Interviewer: A tryptophan in a loop of the target, a polyketide cyclase from Nocardioides, is surrounded by framework and CDR3 side chains of our starting nanobody.

The target sequence is: MVTFTVSVDFAQAPDAVFAYLGDPARRAAWQASLRTVELLTDGPTGVGTAWHDVTWPGVRPRMEITVFEPGVRWAERGTWHGLVVDLTLDFVANGAGTTVRATASTYAPGWRRPLGWGLGLLGPVAARDDLRRAARLLG

The nanobody starts as: QLQLVESGGGLVQAGGSMRLSCAASGSVFSIYEGWHRQAPGKQRELVAAIIIGGTGYDDSVKGRFTISRDNTKNTVYLQMNSLKVEDTAVYYCARLSVRGDDLYPYWGQGTQVTVSS

This is the structural model for those sequences.
């Protein structure tokens, strides 16, 4: 298991930041690797909402919300060919703004272990860059 | 349409060194190139890998083994130093290719490494 944590500051209050980052339909706007999102479930966004993150190369991991606490905590699980990534976003008030703390854990058993190593090496940079992009877009 | 051929294995005394080579015929985009090993009665385990973003090693070989790539020869190497009897295994090179949403593993036939005390 490989785990990393990154933090990025947003100028907006936690509810506003959560509403932006916690919307699957907006993911492609701030996550550089994504071309689009393909929803798999109907109804309001909450625990159990699922979609495919469709990347530019064509990789399409399945994503599912596992924690949905508006303004406080978002968590999701991504799966692709036995690779599992658990991502948690914590929204911590910081003055008038918010510090978003992203914690990701990667699980890749057996011969898939190199995929987890790759996520551990690239993941912190990609996560930080994406969150910084979101902060610019929201601001 | 990717074939992997390992070479360089054999018998070596403990404390010695050996370099394994994995030549690839064909060109397939790979997200991973690496070495695995299988000792008698054990499962095949990851040894070392070149991945997008860097290299990785199993803890049992870190500091002793070095993986590298020669792009002009389409060949991946495993330099093994300070060999131990516990390193005795069949060593397999592998690549993982991604095409669209599909993941394809490719394996070589294996090369025997035997470390004697």
């Amino acid at each position: 298991m490989v785990t990393f944590t990154v933090s990025v500051d947003f100028a907006q209050a936690p509810d506003a930041v959560f509403a932006y980052l916690g919307d699957p339909a907006r993911r492609a706007a701030w996550q550089a690797s994504l071309r689009t999102v393909e929803l798999l479930t109907d109804g309001p966004t909450g625990v159990g909402t699922a979609w495919h993150d469709v990347t530019w190369p064509g990789v399409r991991p399945r994503m599912e919300i596992t924690v949905f606490e508006p303004g406080v905590r978002w968590a999701e699980r991504g799966t692709w060919h036995g690779l599992v990534v658990d991502l948690t976003l914590d929204f911590v008030a910081n003055g008038a703004g918010t510090t978003v703390r992203a914690t990701a854990s990667t699980y890749a058993p057996g011969w898939r272990r190199p995929l987890g190593w790759g996520l551990g090496l690239l993941g912190p940079v990609a996560a930080r860059d994406d969150l910084r992009r979101a902060a610019r877009l929201l601001g | 349409q990717l074939q992997l051929v390992e070479s360089g294995g054999g018998l070596v005394q403990a404390g010695g060194s050996m370099r394994l080579s994995c030549a690839a015929s064909g060109s397939v985009f790979s997200i991973y190139e690496g070495w695995h090993r299988q000792a008698p009665g054990k499962q095949r385990e990851l040894v070392a890998a070149i991945i997008i973003g860097g290299t990785g090693y199993d803890d049992s070989v870190k500091g002793r083994f070095t993986i590298s790539r020669d792009n002009t020869k389409n060949t991946v190497y495993l330099q093994m130093n300070s060999l131990k009897v516990e390193d005795t295994a069949v060593y397999y090179c592998a690549r993982l290719s991604v095409r669209g949403d599909d993941l394809y593993p490719y394996w070589g036939q294996g090369t025997q490494v035997t470390v004697s005390s």

How do they meet?

Designer: That tryptophan is the target's W111. CDR1, CDR2 and the framework cover the helix after it, R112 to L122, while CDR3 also reaches the target's R60, W80 and H81. Numbering is sequential along each chain, not an antibody scheme. All structures here are predicted, and every binding verdict is computed from them, not measured.

Interviewer: Suppose someone swaps L96D and P105Y into the binder's CDR3. Is that an upgrade?

Designer: No, the prediction is more of a wash, so the start remains the incumbent. L96 rests against the target's W111 and L115, whereas D96 only grazes L115. Y105 keeps proline's contact with W111 and adds a hydrogen bond to the target's R112, but the binder's D58 loses its salt bridge to R113. Gains and losses may cancel.

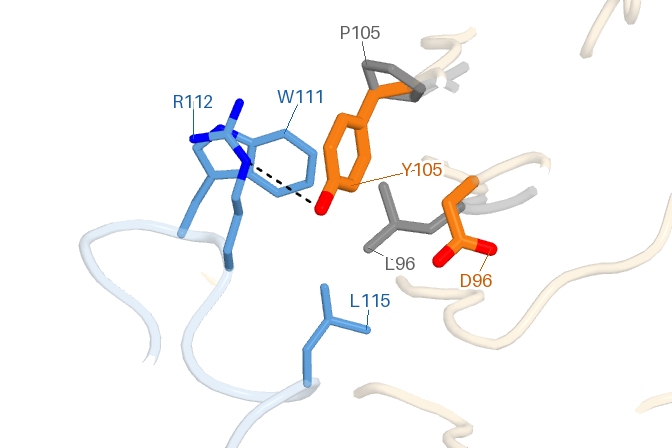
L96D and P105Y near target W111, R112 and L115, with old side chains gray, new ones orange and target residues blue. Throughout, dashed lines are the polar contacts of just the one model drawn; the description keeps to bonds found in a majority of the models.

Interviewer: Is a candidate with L96D, D102N and P105D, all in CDR3, a stronger binder or a weaker one?

Designer: A much stronger one, as modelled, and it becomes the incumbent. D96 now forms a salt bridge with the target's R112 while lying against W111. D105 still touches W111, and position 102 stays marginal. The binder's Y32 and I51 gain contact with L115, though D58 again loses R113. The new charge pair plausibly helps, but this candidate isolates no single substitution.

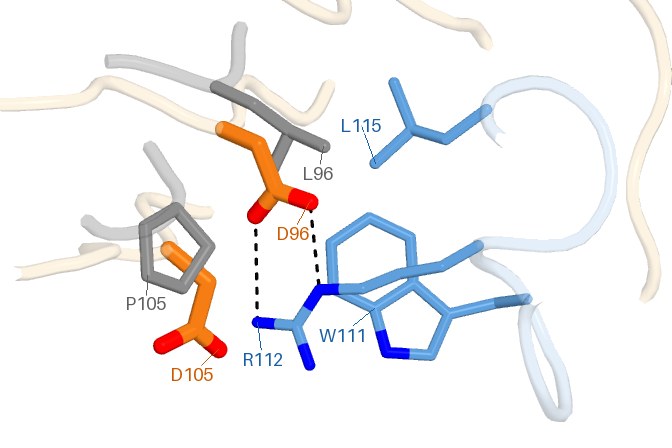
L96D and P105D with target W111, R112 and L115.

Interviewer: Before I put Y32L, I51V and A94Y on the order sheet, one in each CDR, do they hurt binding?

Designer: No, they are predicted to be essentially neutral, and the incumbent stays. L32 keeps the target's P114 and L115 but loses W111, which Y94 now meets more fully than alanine does. V51 holds P114 and L115, trading W117 for G118. Hydrophobic contact seems merely redistributed.

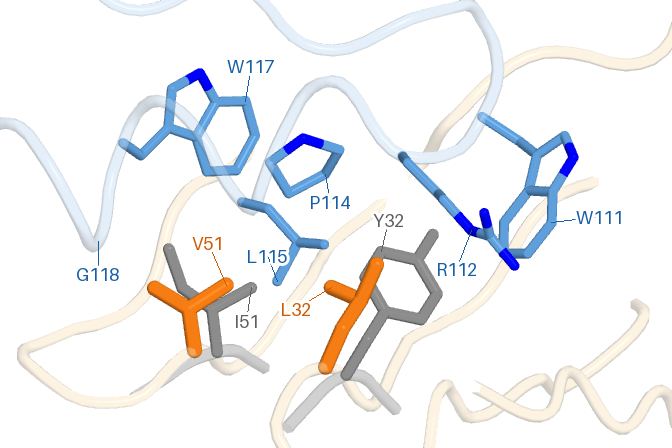
Y32L and I51V with target W111, P114, L115, W117 and G118.

Interviewer: Does D105P, returning proline to CDR3, weaken or strengthen the association?

Designer: It strengthens the predicted association and is carried forward. Both residues lie against the target's W111, so the contacts alone don't explain it. Proline's nonpolar ring probably suits an indole better than a carboxylate does, and it may stiffen the loop.

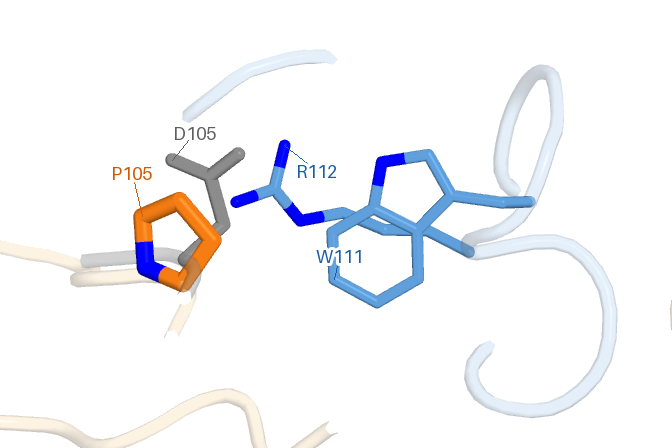
D105P with target W111 and R112.

Interviewer: Which direction does affinity move with E33M in CDR1 plus P105D?

Designer: Sharply downward, by computation. The candidate cannot be placed reliably on the target, so there are no new contacts to read. P105D undoes the previous gain beside the target's W111, but the larger drop suggests E33M costs something too. The binder's E33 has no consistent target contact, so its role may be structural.

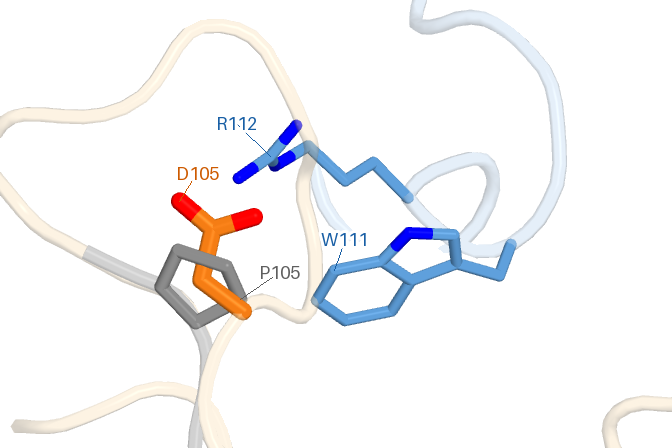
P105D laid onto the earlier design's pose, with target W111 and R112.

Interviewer: Good or bad for binding: Y32F in CDR1 with G53R in CDR2?

Designer: Very bad, the prediction says. F32 keeps tyrosine's contacts with the target's W111, P114 and L115. R53 presses against L122, which glycine only skims, and the binder's I51 loses L115. A bulky charge beside leucine is a reasonable suspect, though its effect can't be separated from the missing hydroxyl's.

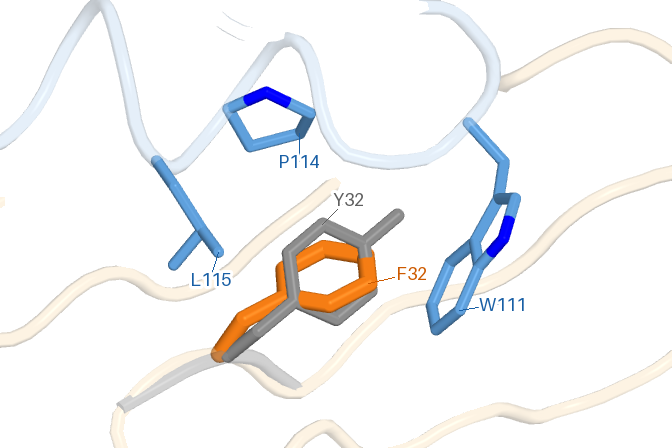
Y32F with target W111, P114 and L115.

Interviewer: Suppose CDR2 takes I51V and G56Y. Is that an upgrade?

Designer: Yes, a predicted upgrade, and the new incumbent. G56 hardly reaches the target's W117, whereas Y56 lies against both W117 and P114. V51 retains P114 and L115 and exchanges G118 for W117, which the binder's L46 releases. An aromatic ring against proline and tryptophan is the likelier source of the gain, although the substitutions arrive together.

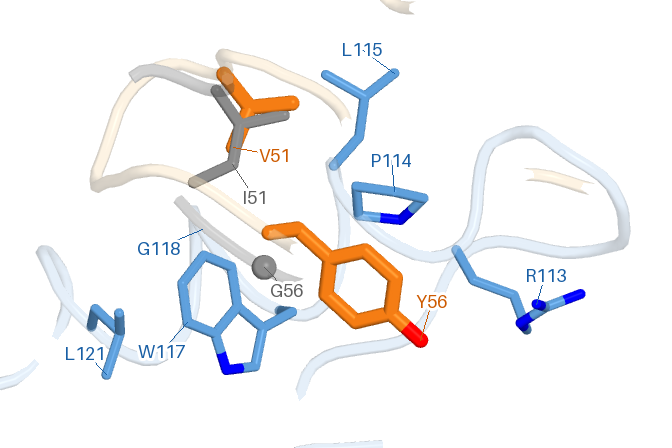
I51V and G56Y along the target helix, including P114, L115, W117 and G118.

Interviewer: Which better describes V98Y in CDR3: stronger than the incumbent, or weaker?

Designer: Far weaker, as modelled. Valine sits against the target's W80. Tyrosine keeps that contact, reaches V59 and hydrogen-bonds to the G58 backbone, but the binder's D101 loses its hydrogen bonds to R60 and W80. The larger ring apparently makes its contacts at a neighbour's expense.

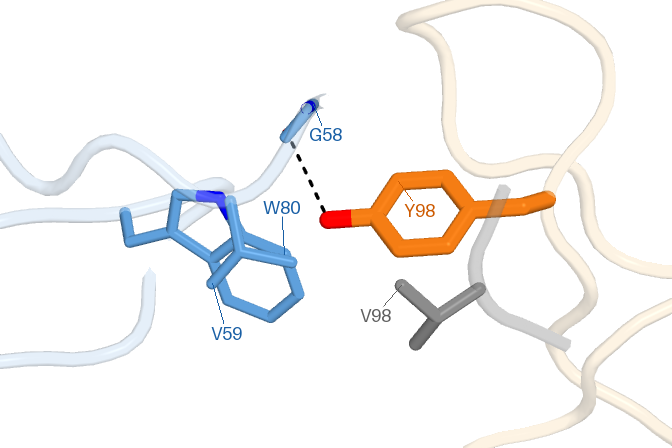
V98Y with target G58, V59 and W80.

Interviewer: Before I order Y32R in CDR1, does it hurt?

Designer: Yes, predicted binding suffers badly. In the incumbent, Y32 hydrogen-bonds to the target's W111 backbone and nestles against W111, P114 and L115. Arginine loses that bond and P114, while the binder's V51 loses W117 and its P105 loses W111. A flexible, charged side chain seems a poor filler for this nonpolar space.

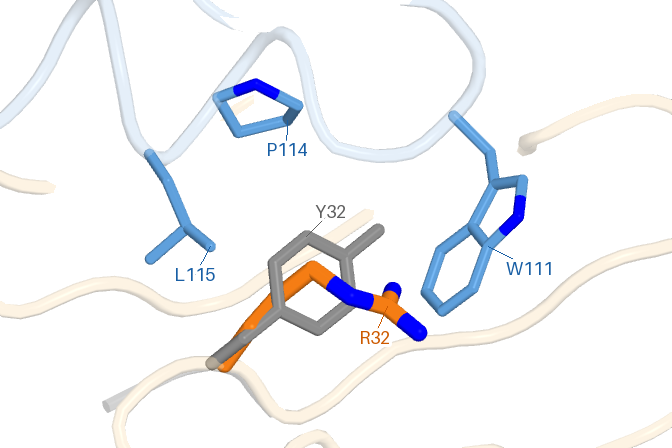
Y32R with target W111, P114 and L115.

Interviewer: Does I52A in CDR2 weaken or strengthen the association?

Designer: Neither, in the prediction, so isoleucine stays. I52 leans on the target's L122, while alanine only brushes G118 and L122. That contact at the helix's far end appears to contribute little.

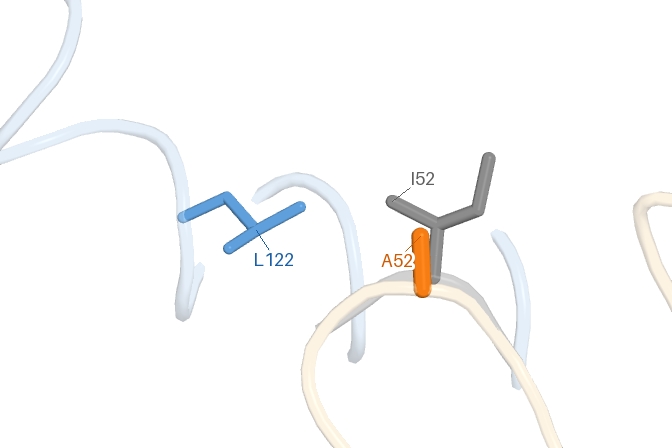
I52A with target L122.

Interviewer: Where does affinity go with I31L in CDR1, plus D96L and G100N in CDR3?

Designer: It is expected to go down. I31 spans the target's W80 and L115, but leucine reaches only W80. L96 still touches W111 and R112, without the salt bridge. N100 has no lasting contact where glycine grazes G58 and V59. Either of the first two losses could explain the decline.

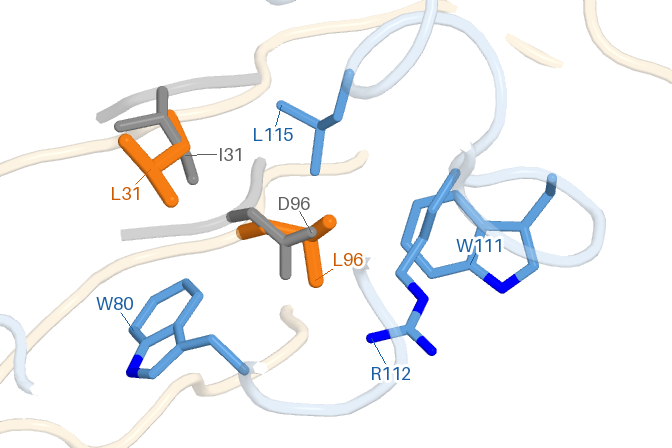
D96L and I31L with target W80, W111, R112 and L115.

Interviewer: And I31Y alone, good or bad?

Designer: Bad for predicted binding, by a wide margin. Tyrosine gives up isoleucine's snug contacts with the target's W80 and L115 and only skims P57, V59 and L115. With leucine also losing L115, this position seems to depend on shape as well as hydrophobicity.

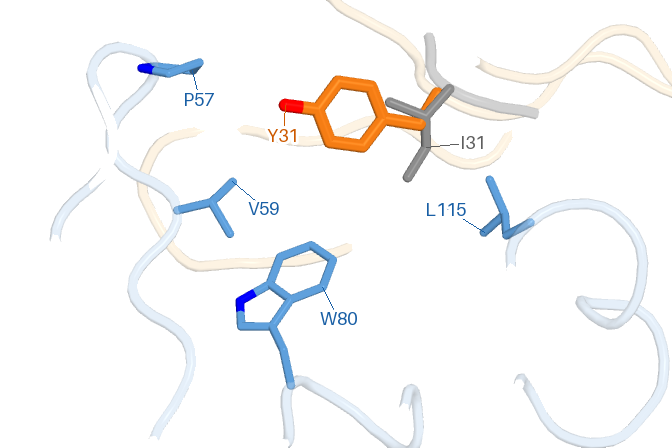
I31Y with target P57, V59, W80 and L115.

Interviewer: Suppose someone combines V51M and T55W in CDR2 with G100I in CDR3. An upgrade?

Designer: No, a large computed downgrade, with no trustworthy arrangement of the complex. In the incumbent, V51 fits against the target's P114, L115 and W117, while the binder's T55 and G100 scarcely touch the target. Every substitution adds bulk, so crowding is plausible, but none can be singled out.

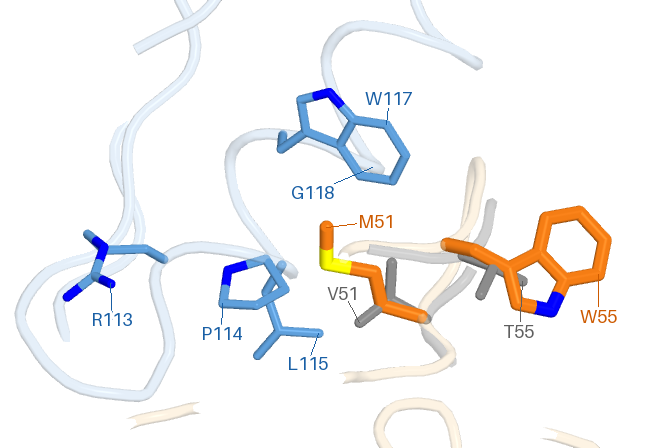
V51M and T55W laid onto the earlier design's pose, with target R113, P114, L115, W117 and G118.

Interviewer: Is the candidate with Y56G and G100D stronger or weaker?

Designer: Much weaker by prediction, and its placement is uncertain too. Y56G removes the CDR2 ring that covers the target's P114 and W117. G100D puts a charge near G58 and V59 and may restrict a CDR3 backbone shape that glycine allows. Both could contribute.

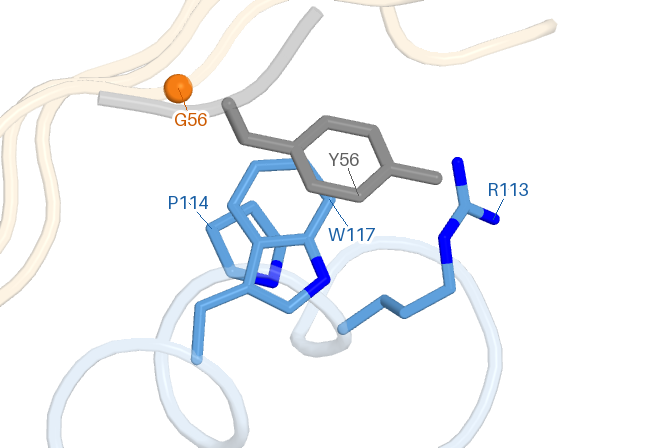
Y56G with target R113, P114 and W117.

Interviewer: Before I52M in CDR2 and L103D in CDR3 go on the order sheet, do they hurt?

Designer: Yes, modelled binding suffers greatly, and no dependable complex emerges. I52 touches only the target's L122 and tolerates alanine, whereas L103 lies among W80, H81 and R112. I suspect the cost of burying a carboxylate there, though methionine isn't cleared.

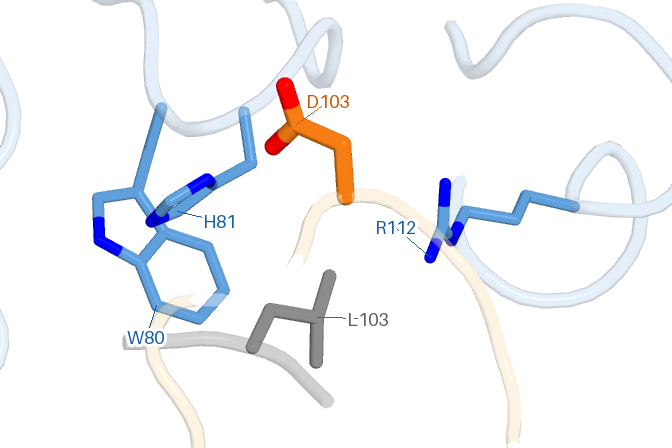
L103D laid onto the earlier design's pose, with target W80, H81 and R112.

Interviewer: Does D96I in CDR3 weaken or strengthen the association?

Designer: It greatly weakens the predicted association. Isoleucine keeps the target's W111 but loses R112, salt bridge included. The binder's H36, V51 and L103 also shed contacts, and a new hydrogen bond from Y56 to the target's R113 doesn't compensate. This single substitution supports the value of the charge pair, though isoleucine's branching may add to the damage.

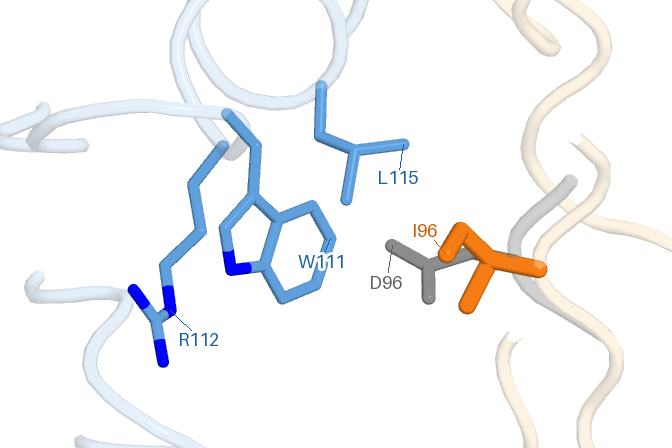
D96I with target W111, R112 and L115.

Interviewer: Which way does affinity move with D101L in CDR3?

Designer: Downward, as computed. Aspartate hydrogen-bonds to the target's W80 and the backbone of R60. Leucine can do neither, keeping only the main-chain bond to H81, and the binder's L103 loses R112. The carboxylate probably pins this part of the loop.

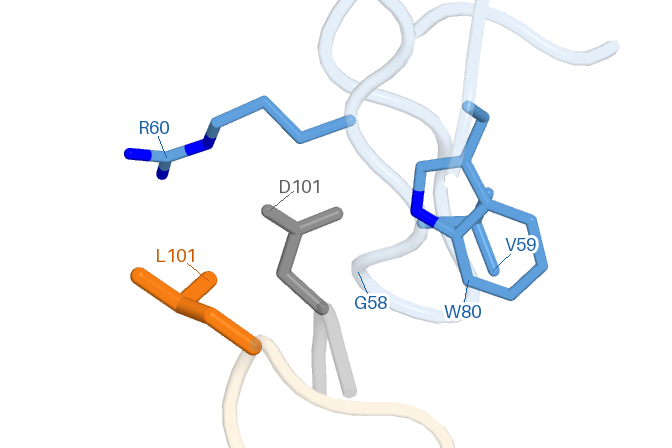
D101L with target G58, V59, R60 and W80.

Interviewer: Which candidate ranks highest overall?

Designer: The one carrying I51V, G56Y, L96D and D102N. It is predicted to bind far better than the start, with a confidently modelled interface.

Its sequence is: QLQLVESGGGLVQAGGSMRLSCAASGSVFSIYEGWHRQAPGKQRELVAAIVIGGTYYDDSVKGRFTISRDNTKNTVYLQMNSLKVEDTAVYYCARDSVRGDNLYPYWGQGTQVTVSS

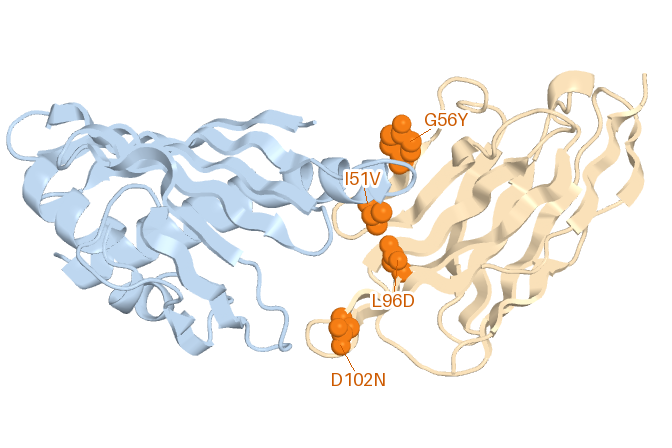
The final complex, target pale blue and binder pale orange, with side chains that differ from the start as orange spheres.

Interviewer: So what does this target want from a binder?

Designer: The predictions favor a closely fitted nonpolar surface with acidic anchors. The binder's D96 pairs with the target's R112, and its D101 hydrogen-bonds to R60 and W80. Binder tyrosines at 32 and 56, with a compact hydrophobe at 51, cover the target's P114, L115 and W117. The binder's I31, V98 and L103 gather around W80, while its P105 and framework H36 and W107 meet W111.

The predictions disfavor tyrosine at binder positions 31 or 98, arginine at 32, aspartate in place of P105, and hydrophobic replacements for either anchor. More tentatively, since the evidence comes from combined substitutions, they favor keeping E33, G53 and G100 and avoiding charge at 103. Position 52 can shrink at little predicted cost, but added bulk has to leave the anchors undisturbed.